The surface at stake here is mostly greasy, with charges around it. Helices supply P70, A71, A72, A75 and L77, along with the polar Q74 and T78. F39, M43, Y51, I53 and W86 form a second cluster, rich in aromatic rings, while F94, V101 and F104 offer another oily patch. Among them sit the charged residues R12, D83 and R96. All belong to L-rhamnose mutarotase from Leifsonia poae, an enzyme that interconverts the two ring forms of the sugar L-rhamnose. The chain used may be one domain of it.

Target sequence: MLLPMSADAQTRRVAFQLRVKPDRLDEYLDRHTAVWPEFLAEMEAAGVRNYSIFSRGDGVLFGYYECDDPAASQAQLTATDVDARWQAEMEEFFDRSQAGVEGFTDLVEVFNLDAQLSRARAEGFTG

The binder is a nanobody, a single antibody domain that reaches its target mainly through three loops, CDR1, CDR2 and CDR3. Its residues are numbered straight along the chain shown, not by an antibody scheme.

Starting nanobody: EVQLQESGGGLVQAGGSLRLSCAASGSLFSDNMAGWYRQAPGKQREVVAVIFGTGDTYYVDSVKGRFTISRDNAKNTVYLQMNSLKPEDTAVYYCNVQLPLLAGLKEWGKGTLVTVSS

In silico complex, binder last:
Amino acid sequence: MLLPMSADAQTRRVAFQLRVKPDRLDEYLDRHTAVWPEFLAEMEAAGVRNYSIFSRGDGVLFGYYECDDPAASQAQLTATDVDARWQAEMEEFFDRSQAGVEGFTDLVEVFNLDAQLSRARAEGFTG
Amino acid sequence: EVQLQESGGGLVQAGGSLRLSCAASGSLFSDNMAGWYRQAPGKQREVVAVIFGTGDTYYVDSVKGRFTISRDNAKNTVYLQMNSLKPEDTAVYYCNVQLPLLAGLKEWGKGTLVTVSS
Repeated sequence: MLLPMSADAQTRRVAFQLRVKPDRLDEYLDRHTAVWPEFLAEMEAAGVRNYSIFSRGDGVLFGYYECDDPAASQAQLTATDVDARWQAEMEEFFDRSQAGVEGFTDLVEVFNLDAQLSRARAEGFTG
Repeated sequence: EVQLQESGGGLVQAGGSLRLSCAASGSLFSDNMAGWYRQAPGKQREVVAVIFGTGDTYYVDSVKGRFTISRDNAKNTVYLQMNSLKPEDTAVYYCNVQLPLLAGLKEWGKGTLVTVSS
């Protein structure tokens, strides 16, 4: 008898918007061209996959990543020394004069091709 | 500047309960990930609980079933309900708000001391 796949193995897709100070955008982008290998390894160890950050060019950015449990991945990373060092270097790029994290918004997924294809094929679509 | 203020700490006997609060100005917690962390003397700061803007939660194994993180968006406040406290829960408790992963921004409170006596 085949065991069913655990719900805990289901990939979660996370997208978010953020805003950095527009006059610091070029430096922020530059810092992301060669992120510290130690931090890359900790993100991988925390289960983070397919993490990209996209710039709109005016200080607004969009992030996307995948993992099994976003809260657990973030909690694991927050406990590391390399995350603390990275946070200290990134602090200056954000406007913190009011609600702290101005311009940040979690985004709601409205479409995923693979998910819809998988459902359609399970229901009999053959293309 | 955004400021996070913890309250509710204190001295409590083992088996007791405390409720920690973390208040911020504005709408800080309604769309951001928030968390509680603790640091015992001579140890590194460790995660206790995290709540996402979506309401998803995470707990370190040592507090599962005893601690509950929650958020009241109308009061812009995050809570940690701590039940069945043990001496090993003694620590300074910090709240934070943070952006996901590589984005890098975190805001920390100043901490509130919890002491659990035998």

Every structure and every outcome below is computed, and none has been measured. Each mutant is compared with the current lead, which at first is the starting nanobody.

What should we expect of D56S/L102F, which puts a small polar residue in CDR2 and an aromatic ring in CDR3? This mutant ranks worse than the current lead, so the starting nanobody stays. There, D56 forms a salt bridge with the target's R12, and L102 nestles among H32, V35, F39, M43, Y51, I53 and W86 while its backbone hydrogen-bonds to Y51 and W86. The mutant's predicted pose is too uncertain to show what replaces these contacts. One plausible factor is that serine, having no charge, cannot keep the salt bridge.

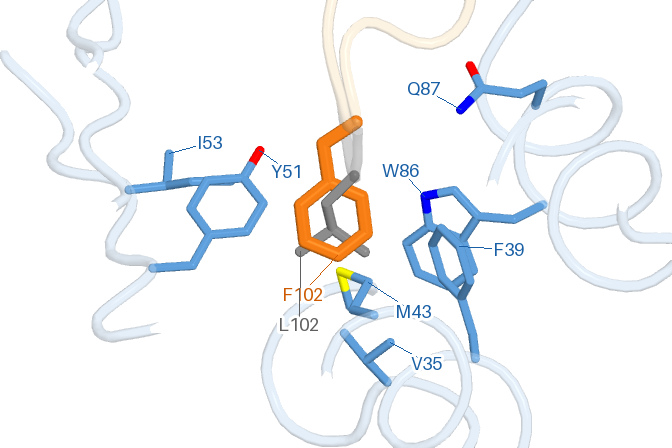
L102F in close-up, with the old side chain gray, the new one orange and the target's residues, including F39, Y51 and W86, in blue. These views use one predicted model apiece and draw its polar contacts as dashes; some don't hold up in repeat predictions, and the text doesn't count them.

Now let L102 shrink instead, and change a second CDR3 residue: how does L102A/L105Y fare? It ranks better and becomes the current lead. A102 touches only M43 and Y51, but its backbone now hydrogen-bonds to H32 as well as Y51 and W86. Y105 keeps the contacts L105 had with F94, R96 and V101 and adds F104. An aromatic side chain probably suits that patch, though the two substitutions arrived together and neither can claim the gain alone.

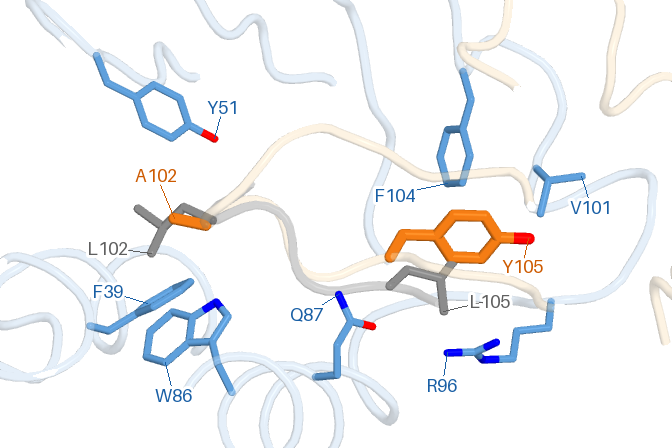
L102A and L105Y beside the target's Y51, W86, V101 and F104.

Is the ring at 105 replaceable by something small and polar? Consider D56F/Y105N. By the score it is far inferior, and the current lead is kept. In that lead, D56 only grazes R12, whereas Y105 rests against F94, R96, V101 and F104. The mutant again lacks a pose reliable enough to read. Asparagine is a poor chemical match for such an oily patch, which may be part of the trouble, but D56F could contribute too.

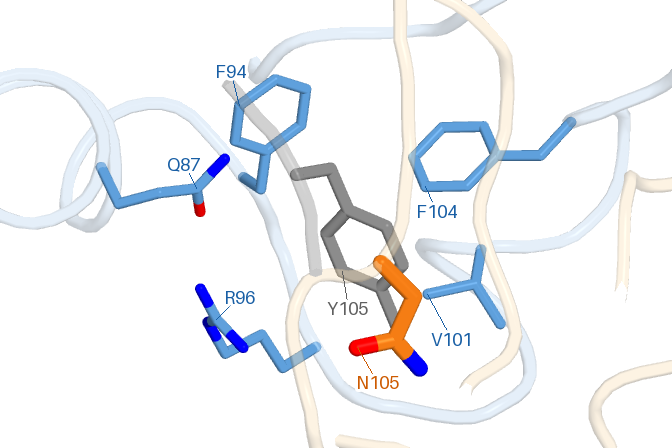
Y105N laid onto the earlier design's pose, near the target's F94, V101 and F104.

Leucine and isoleucine have the same atoms in a different arrangement. Does that matter at CDR3 position 101, when F52Y in CDR2 comes along with L101I? Predicted binding is weaker, and the current lead is unchanged. Y52 keeps F52's contact with P70 and adds A71. L101 had lain against V48, Y51, Y65 and L77; I101 loses V48, gains M43 and Q74, and its backbone hydrogen bond moves from Q74 to Y51. Elsewhere, backbone hydrogen bonds from D31 and G53 to the target's D106 disappear. Isoleucine branches closer to the backbone, so it may fit this spot less well.

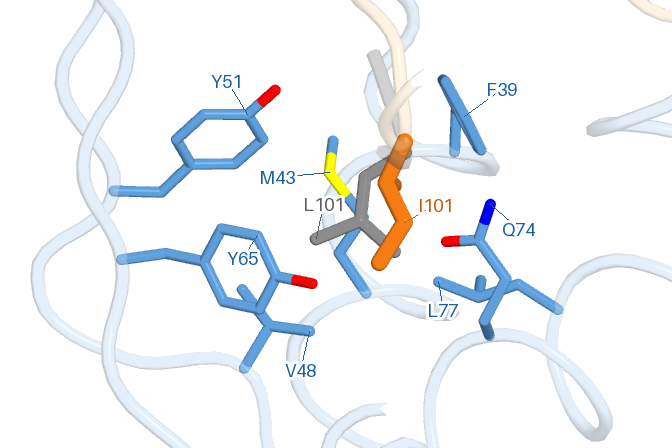
L101I near the target's M43, V48, Y51 and Q74.

What if a positive charge near an acidic residue turns negative? F52M/K106E does this in CDR3 while giving CDR2 a flexible methionine. The mutant is expected to enhance affinity, and it is the new current lead. M52 touches A71 as well as P70. K106 had a salt bridge with the target's D83 and a hydrogen bond to T78; E106 gives up both and sits near D83 with the same charge, though it still touches Q87 and its backbone hydrogen-bonds to R96. The contacts do not account for the gain: on charge alone, K106E should be a poor trade.

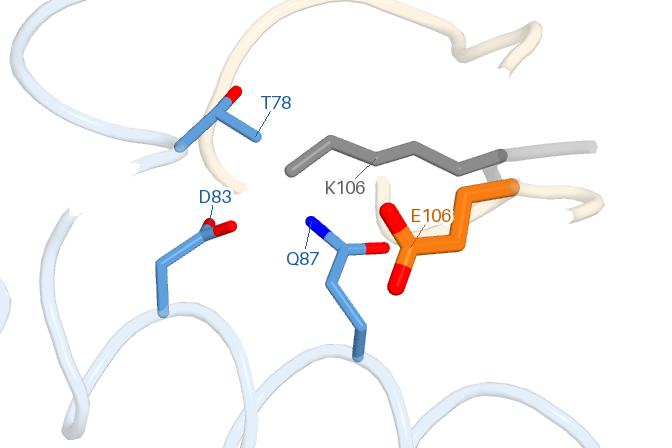
K106E near the target's T78, D83 and Q87.

Would another negative charge, at CDR3 position 98, be tolerated if CDR1 also gained a ring? That is N32F/Q98E. Predicted affinity increases, and this mutant takes over as the current lead. N32 had only brushed F104, while F32 sits firmly against it, ring beside ring. E98 keeps the hydrogen bonds Q98 made to Q74 and T78, although it too lies near D83. The added aromatic contact is a reasonable explanation, but the pair was never separated.

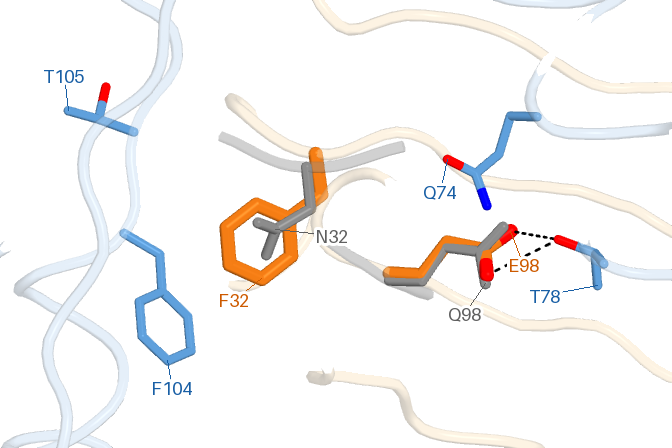
Q98E and N32F with the target's Q74, T78 and F104.

Here is position 101 again, with a different partner: M33T/L101I, the first substitution being in CDR1. What now? The mutant ranks worse, and the current lead holds. T33 retains M33's contact with Q74. I101 once more loses V48 and picks up M43, this time with S73, and again swaps its backbone hydrogen bond to Q74 for one to Y51. D31 also ends up near the target's D106, where like charges should repel.

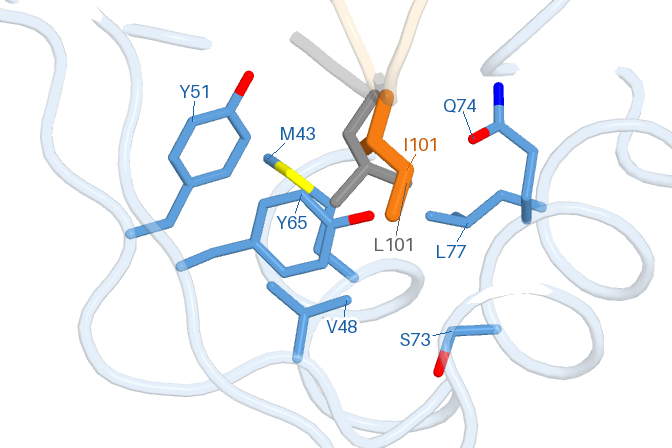
L101I, here made alongside M33T, near the target's V48, Y51, S73 and Q74.

Y58 in CDR2 is already a large aromatic residue. Can a larger one serve, with G53L placing a greasy side chain nearby? G53L/Y58W is predicted to bind much more weakly, so the current lead remains. Yet W58 touches the same three alanines as Y58 did, A71, A72 and A75, and L53 gains contact with D106. Nothing in the listed contacts explains so large a drop. More contact, evidently, does not guarantee a better prediction.

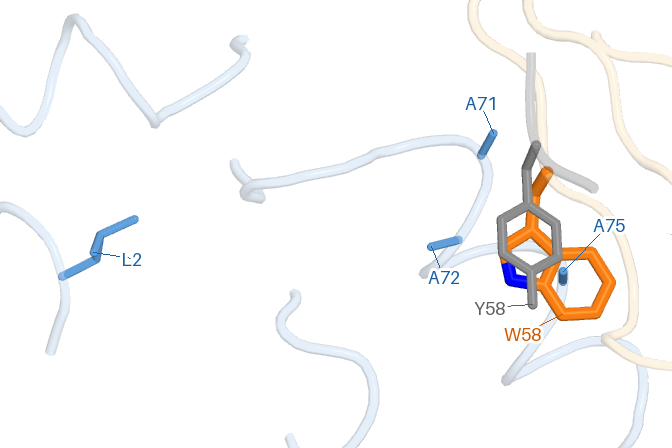
Y58W over the target's A71, A72 and A75.

Might CDR1 benefit from more grease? G26L/S27L adds two leucines side by side. This mutant is inferior by the score, and the current lead stands. G26 had barely met the target's Q98, and L26 now sits against it; L27 reaches V101. But S27's backbone hydrogen bond to Q98 is gone. Perhaps the new oily contacts do not repay that lost polar one.

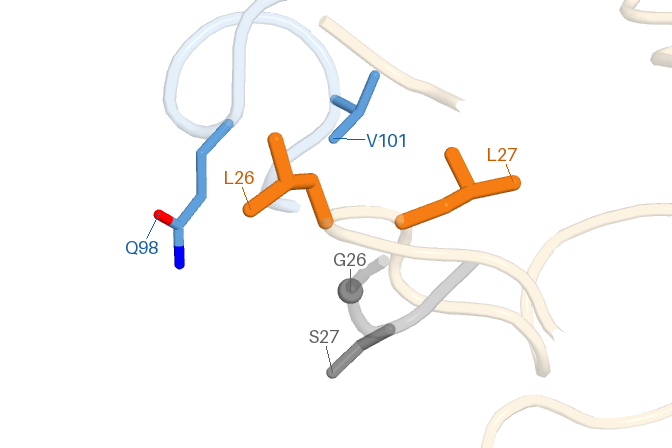
G26L and S27L near the target's Q98 and V101.

Suppose position 27 takes a smaller greasy residue while Y58 loses its ring: S27V/Y58L. What follows? A large fall in predicted affinity, and no change of lead. V27 also lacks the backbone hydrogen bond to Q98 and only skims G100 and V101. L58 still meets A71 and A72 but not A75, and V50 loses A75 as well. Leucine lacks tyrosine's ring and hydroxyl, a likely handicap, though S27V may share the blame.

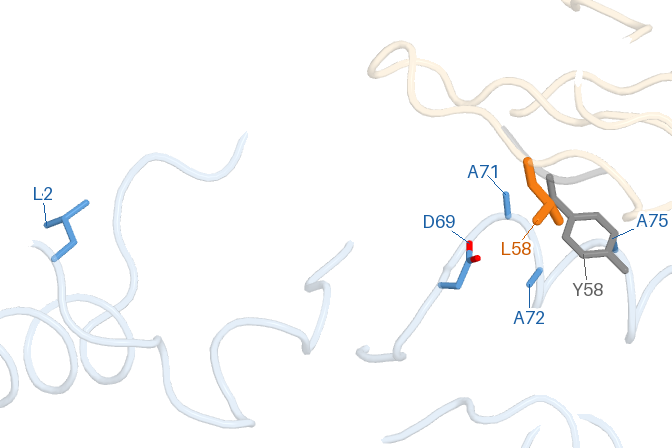
Y58L near the target's A71, A72 and A75.

Since the current lead carries A102 and Y105, what would two greasy, ringless side chains do in their place? A102M/Y105L is expected to reduce affinity, and it is not carried forward. M102 touches more of the target, adding H32, F39 and W86, but its backbone keeps only the hydrogen bond to W86, losing those to H32 and Y51. L105 retains its backbone hydrogen bond to Q87 and its contact with V101, yet leaves F94 and F104. Extra bulk at 102 may disturb the backbone's position, an idea the lost hydrogen bonds would fit.

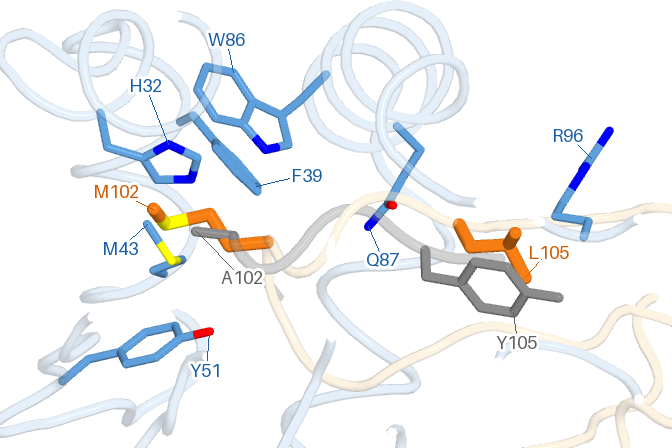
A102M and Y105L with the target's H32, Y51, W86 and R96.

How does a negative charge at the CDR1 glycine combine with isoleucine at 101? G26E/L101I ranks worse, leaving the current lead in place. E26 does make contact with Q98. I101 keeps Q74, both as a neighbour and as a backbone hydrogen-bond partner, and adds a backbone hydrogen bond to Y51, but V48 is lost again. P100 and A102 both lose their backbone hydrogen bonds to Y51. A shift in this stretch of CDR3 could explain the result, with G26E's share unknown.

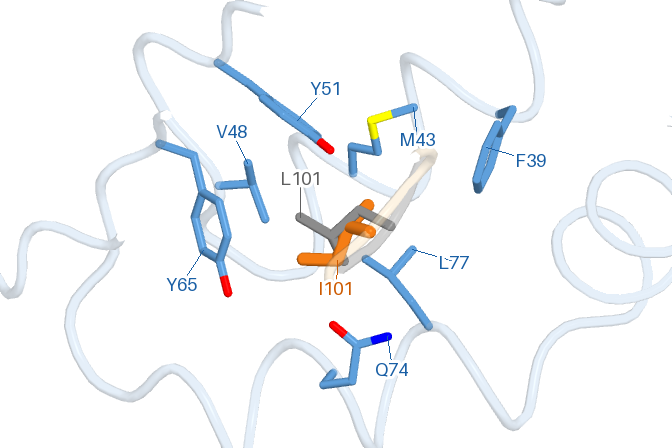
L101I, here made alongside G26E, near the target's M43, V48, Y51 and Q74.

E106 lies near the like-charged D83. Does a neutral side chain there help, when D56 also becomes neutral? D56Q/E106N is far worse by the score, and the current lead survives. N106 no longer has the like-charge problem, still touches Q87 and gains a backbone hydrogen bond to it. Q56, however, merely grazes R12, P70 and A71 where D56 had a salt bridge with R12. Losing that charge pairing is a sensible suspect, but not a proven one.

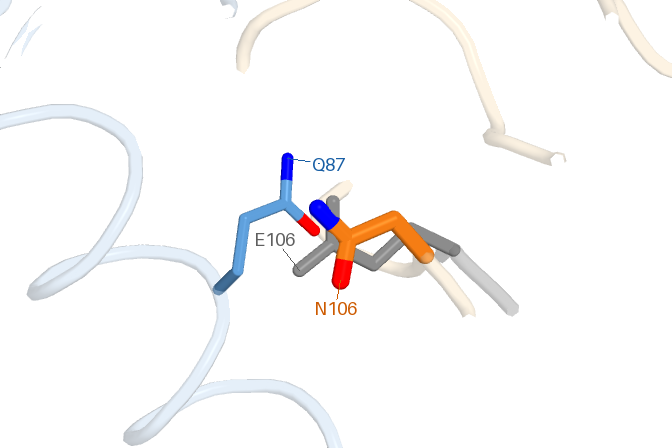
E106N beside the target's Q87.

Keep the negative charge at 106 but shorten its side chain, and bring back isoleucine at 101: what becomes of L101I/E106D? Predicted binding is weaker, and the lead does not change. D106 is no longer close to D83, still touches Q87 and gains a backbone hydrogen bond to R96. I101 drops V48 and its contact with Q74, though not its backbone hydrogen bond there. P100, A102 and A103 all lose backbone hydrogen bonds to Y51, a loss that probably outweighs the gains.

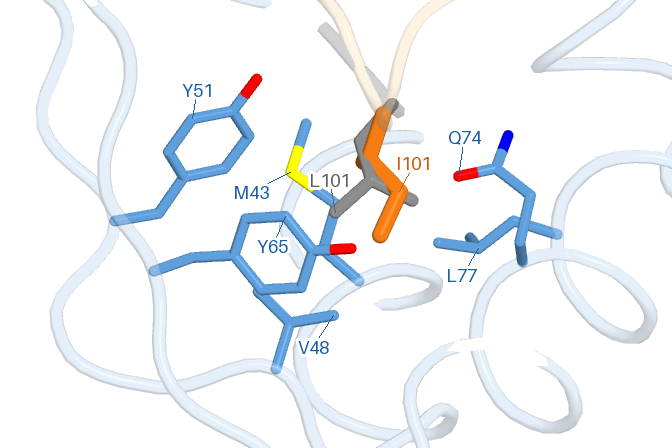
L101I, here made alongside E106D, near the target's V48, Y51 and Q74.

Could a long, positively charged arginine in CDR1 make up for an uncharged ring in CDR2? G26R/D56F puts the two together. The mutant ranks worse, and the current lead remains. R26 does well on paper: its side chain hydrogen-bonds to the backbone of the target's Q98 and touches V101. F56 barely meets R12, and having no charge it cannot form the salt bridge D56 made. That loss may matter more than the new contacts.

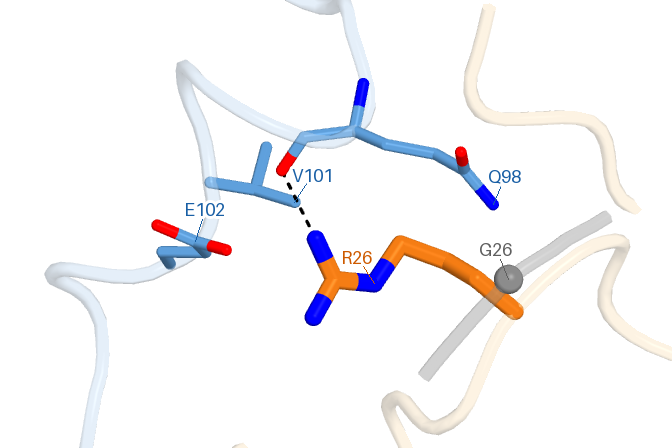
G26R near the target's Q98 and V101.

What about a ring with a hydroxyl at 56, while CDR3 swaps its rigid proline for leucine? D56Y/P100L is predicted to bind far more weakly and is set aside. Y56 lies against R12, but contact is not a salt bridge. L100 keeps F16, Y65 and the backbone hydrogen bond to Y51, and adds Q74. Nearby, E98 loses its hydrogen bond to Q74, as does the backbone of L101. Proline's stiffness may help hold the loop, though D56Y confuses the picture.

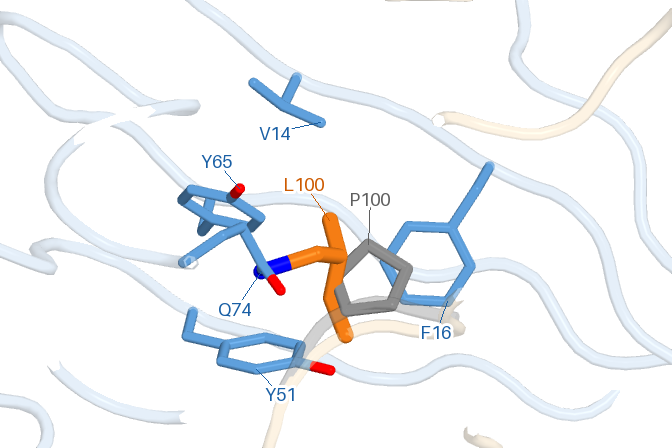
P100L near the target's F16, Y51, Y65 and Q74.

Finally, what if leucine returns to 102 while a charge replaces the ring at 58? Y58D/A102L is far inferior by the score, and the current lead stays. L102 holds all three of A102's backbone hydrogen bonds and regains H32, V35, F39 and W86. D58 still touches A71 and A72 but loses A75, as does V47. A charged side chain is a poor partner for alanines, so Y58D is a credible cause, but the pairing leaves room for doubt.

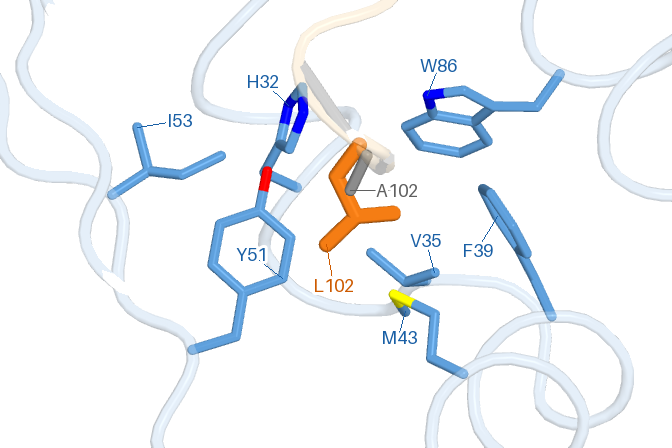
A102L among the target's F39, M43, Y51 and W86.

The overall best is therefore the mutant that introduced N32F/Q98E, which also carries L102A/L105Y and F52M/K106E. It ranks far better than the starting nanobody.

Final nanobody: EVQLQESGGGLVQAGGSLRLSCAASGSLFSDFMAGWYRQAPGKQREVVAVIMGTGDTYYVDSVKGRFTISRDNAKNTVYLQMNSLKPEDTAVYYCNVELPLAAGYEEWGKGTLVTVSS

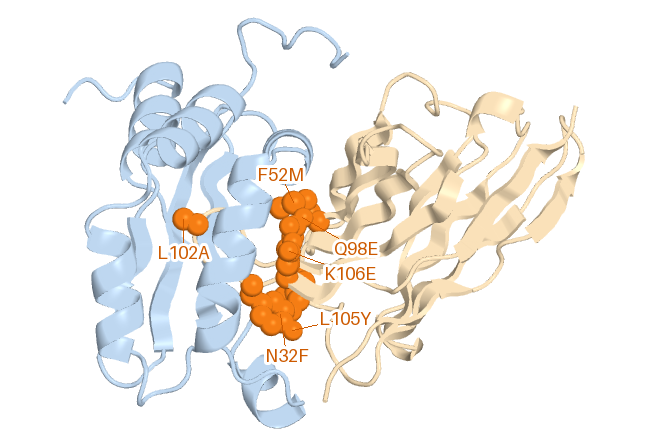
The whole final complex, with the target pale blue, the binder pale orange and the side chains that differ from the start shown as orange spheres.

What, then, does this target want from a binder? The predictions favor a CDR3 that lies close, with much of its hold coming from backbone hydrogen bonds to Y51, W86, Q74 and Q87. Leucine at 101 has the steadiest support: isoleucine ranks worse with four different partners, losing V48 each time. At 102, small alanine is favored over leucine, methionine or phenylalanine, even where the larger residue touches more. Position 105 favors tyrosine against F94, V101 and F104, and proline looks worth keeping at 100.

In CDR2, keep tyrosine at 58 over the alanines; tryptophan, leucine and aspartate all come with large drops. Keep aspartate at 56 to pair with R12, since every uncharged replacement tried there belongs to a losing mutant. Methionine at 52 and phenylalanine at 32 belong to winning pairs, as do the glutamates at 98 and 106, although both lie near D83 and their benefit remains unexplained. In CDR1, G26 and S27 are best left alone. Avoid trading away charge pairs or backbone hydrogen bonds for extra greasy contact. Because every mutant here combined two substitutions, these are leanings rather than proofs, and testing each substitution alone would sharpen them.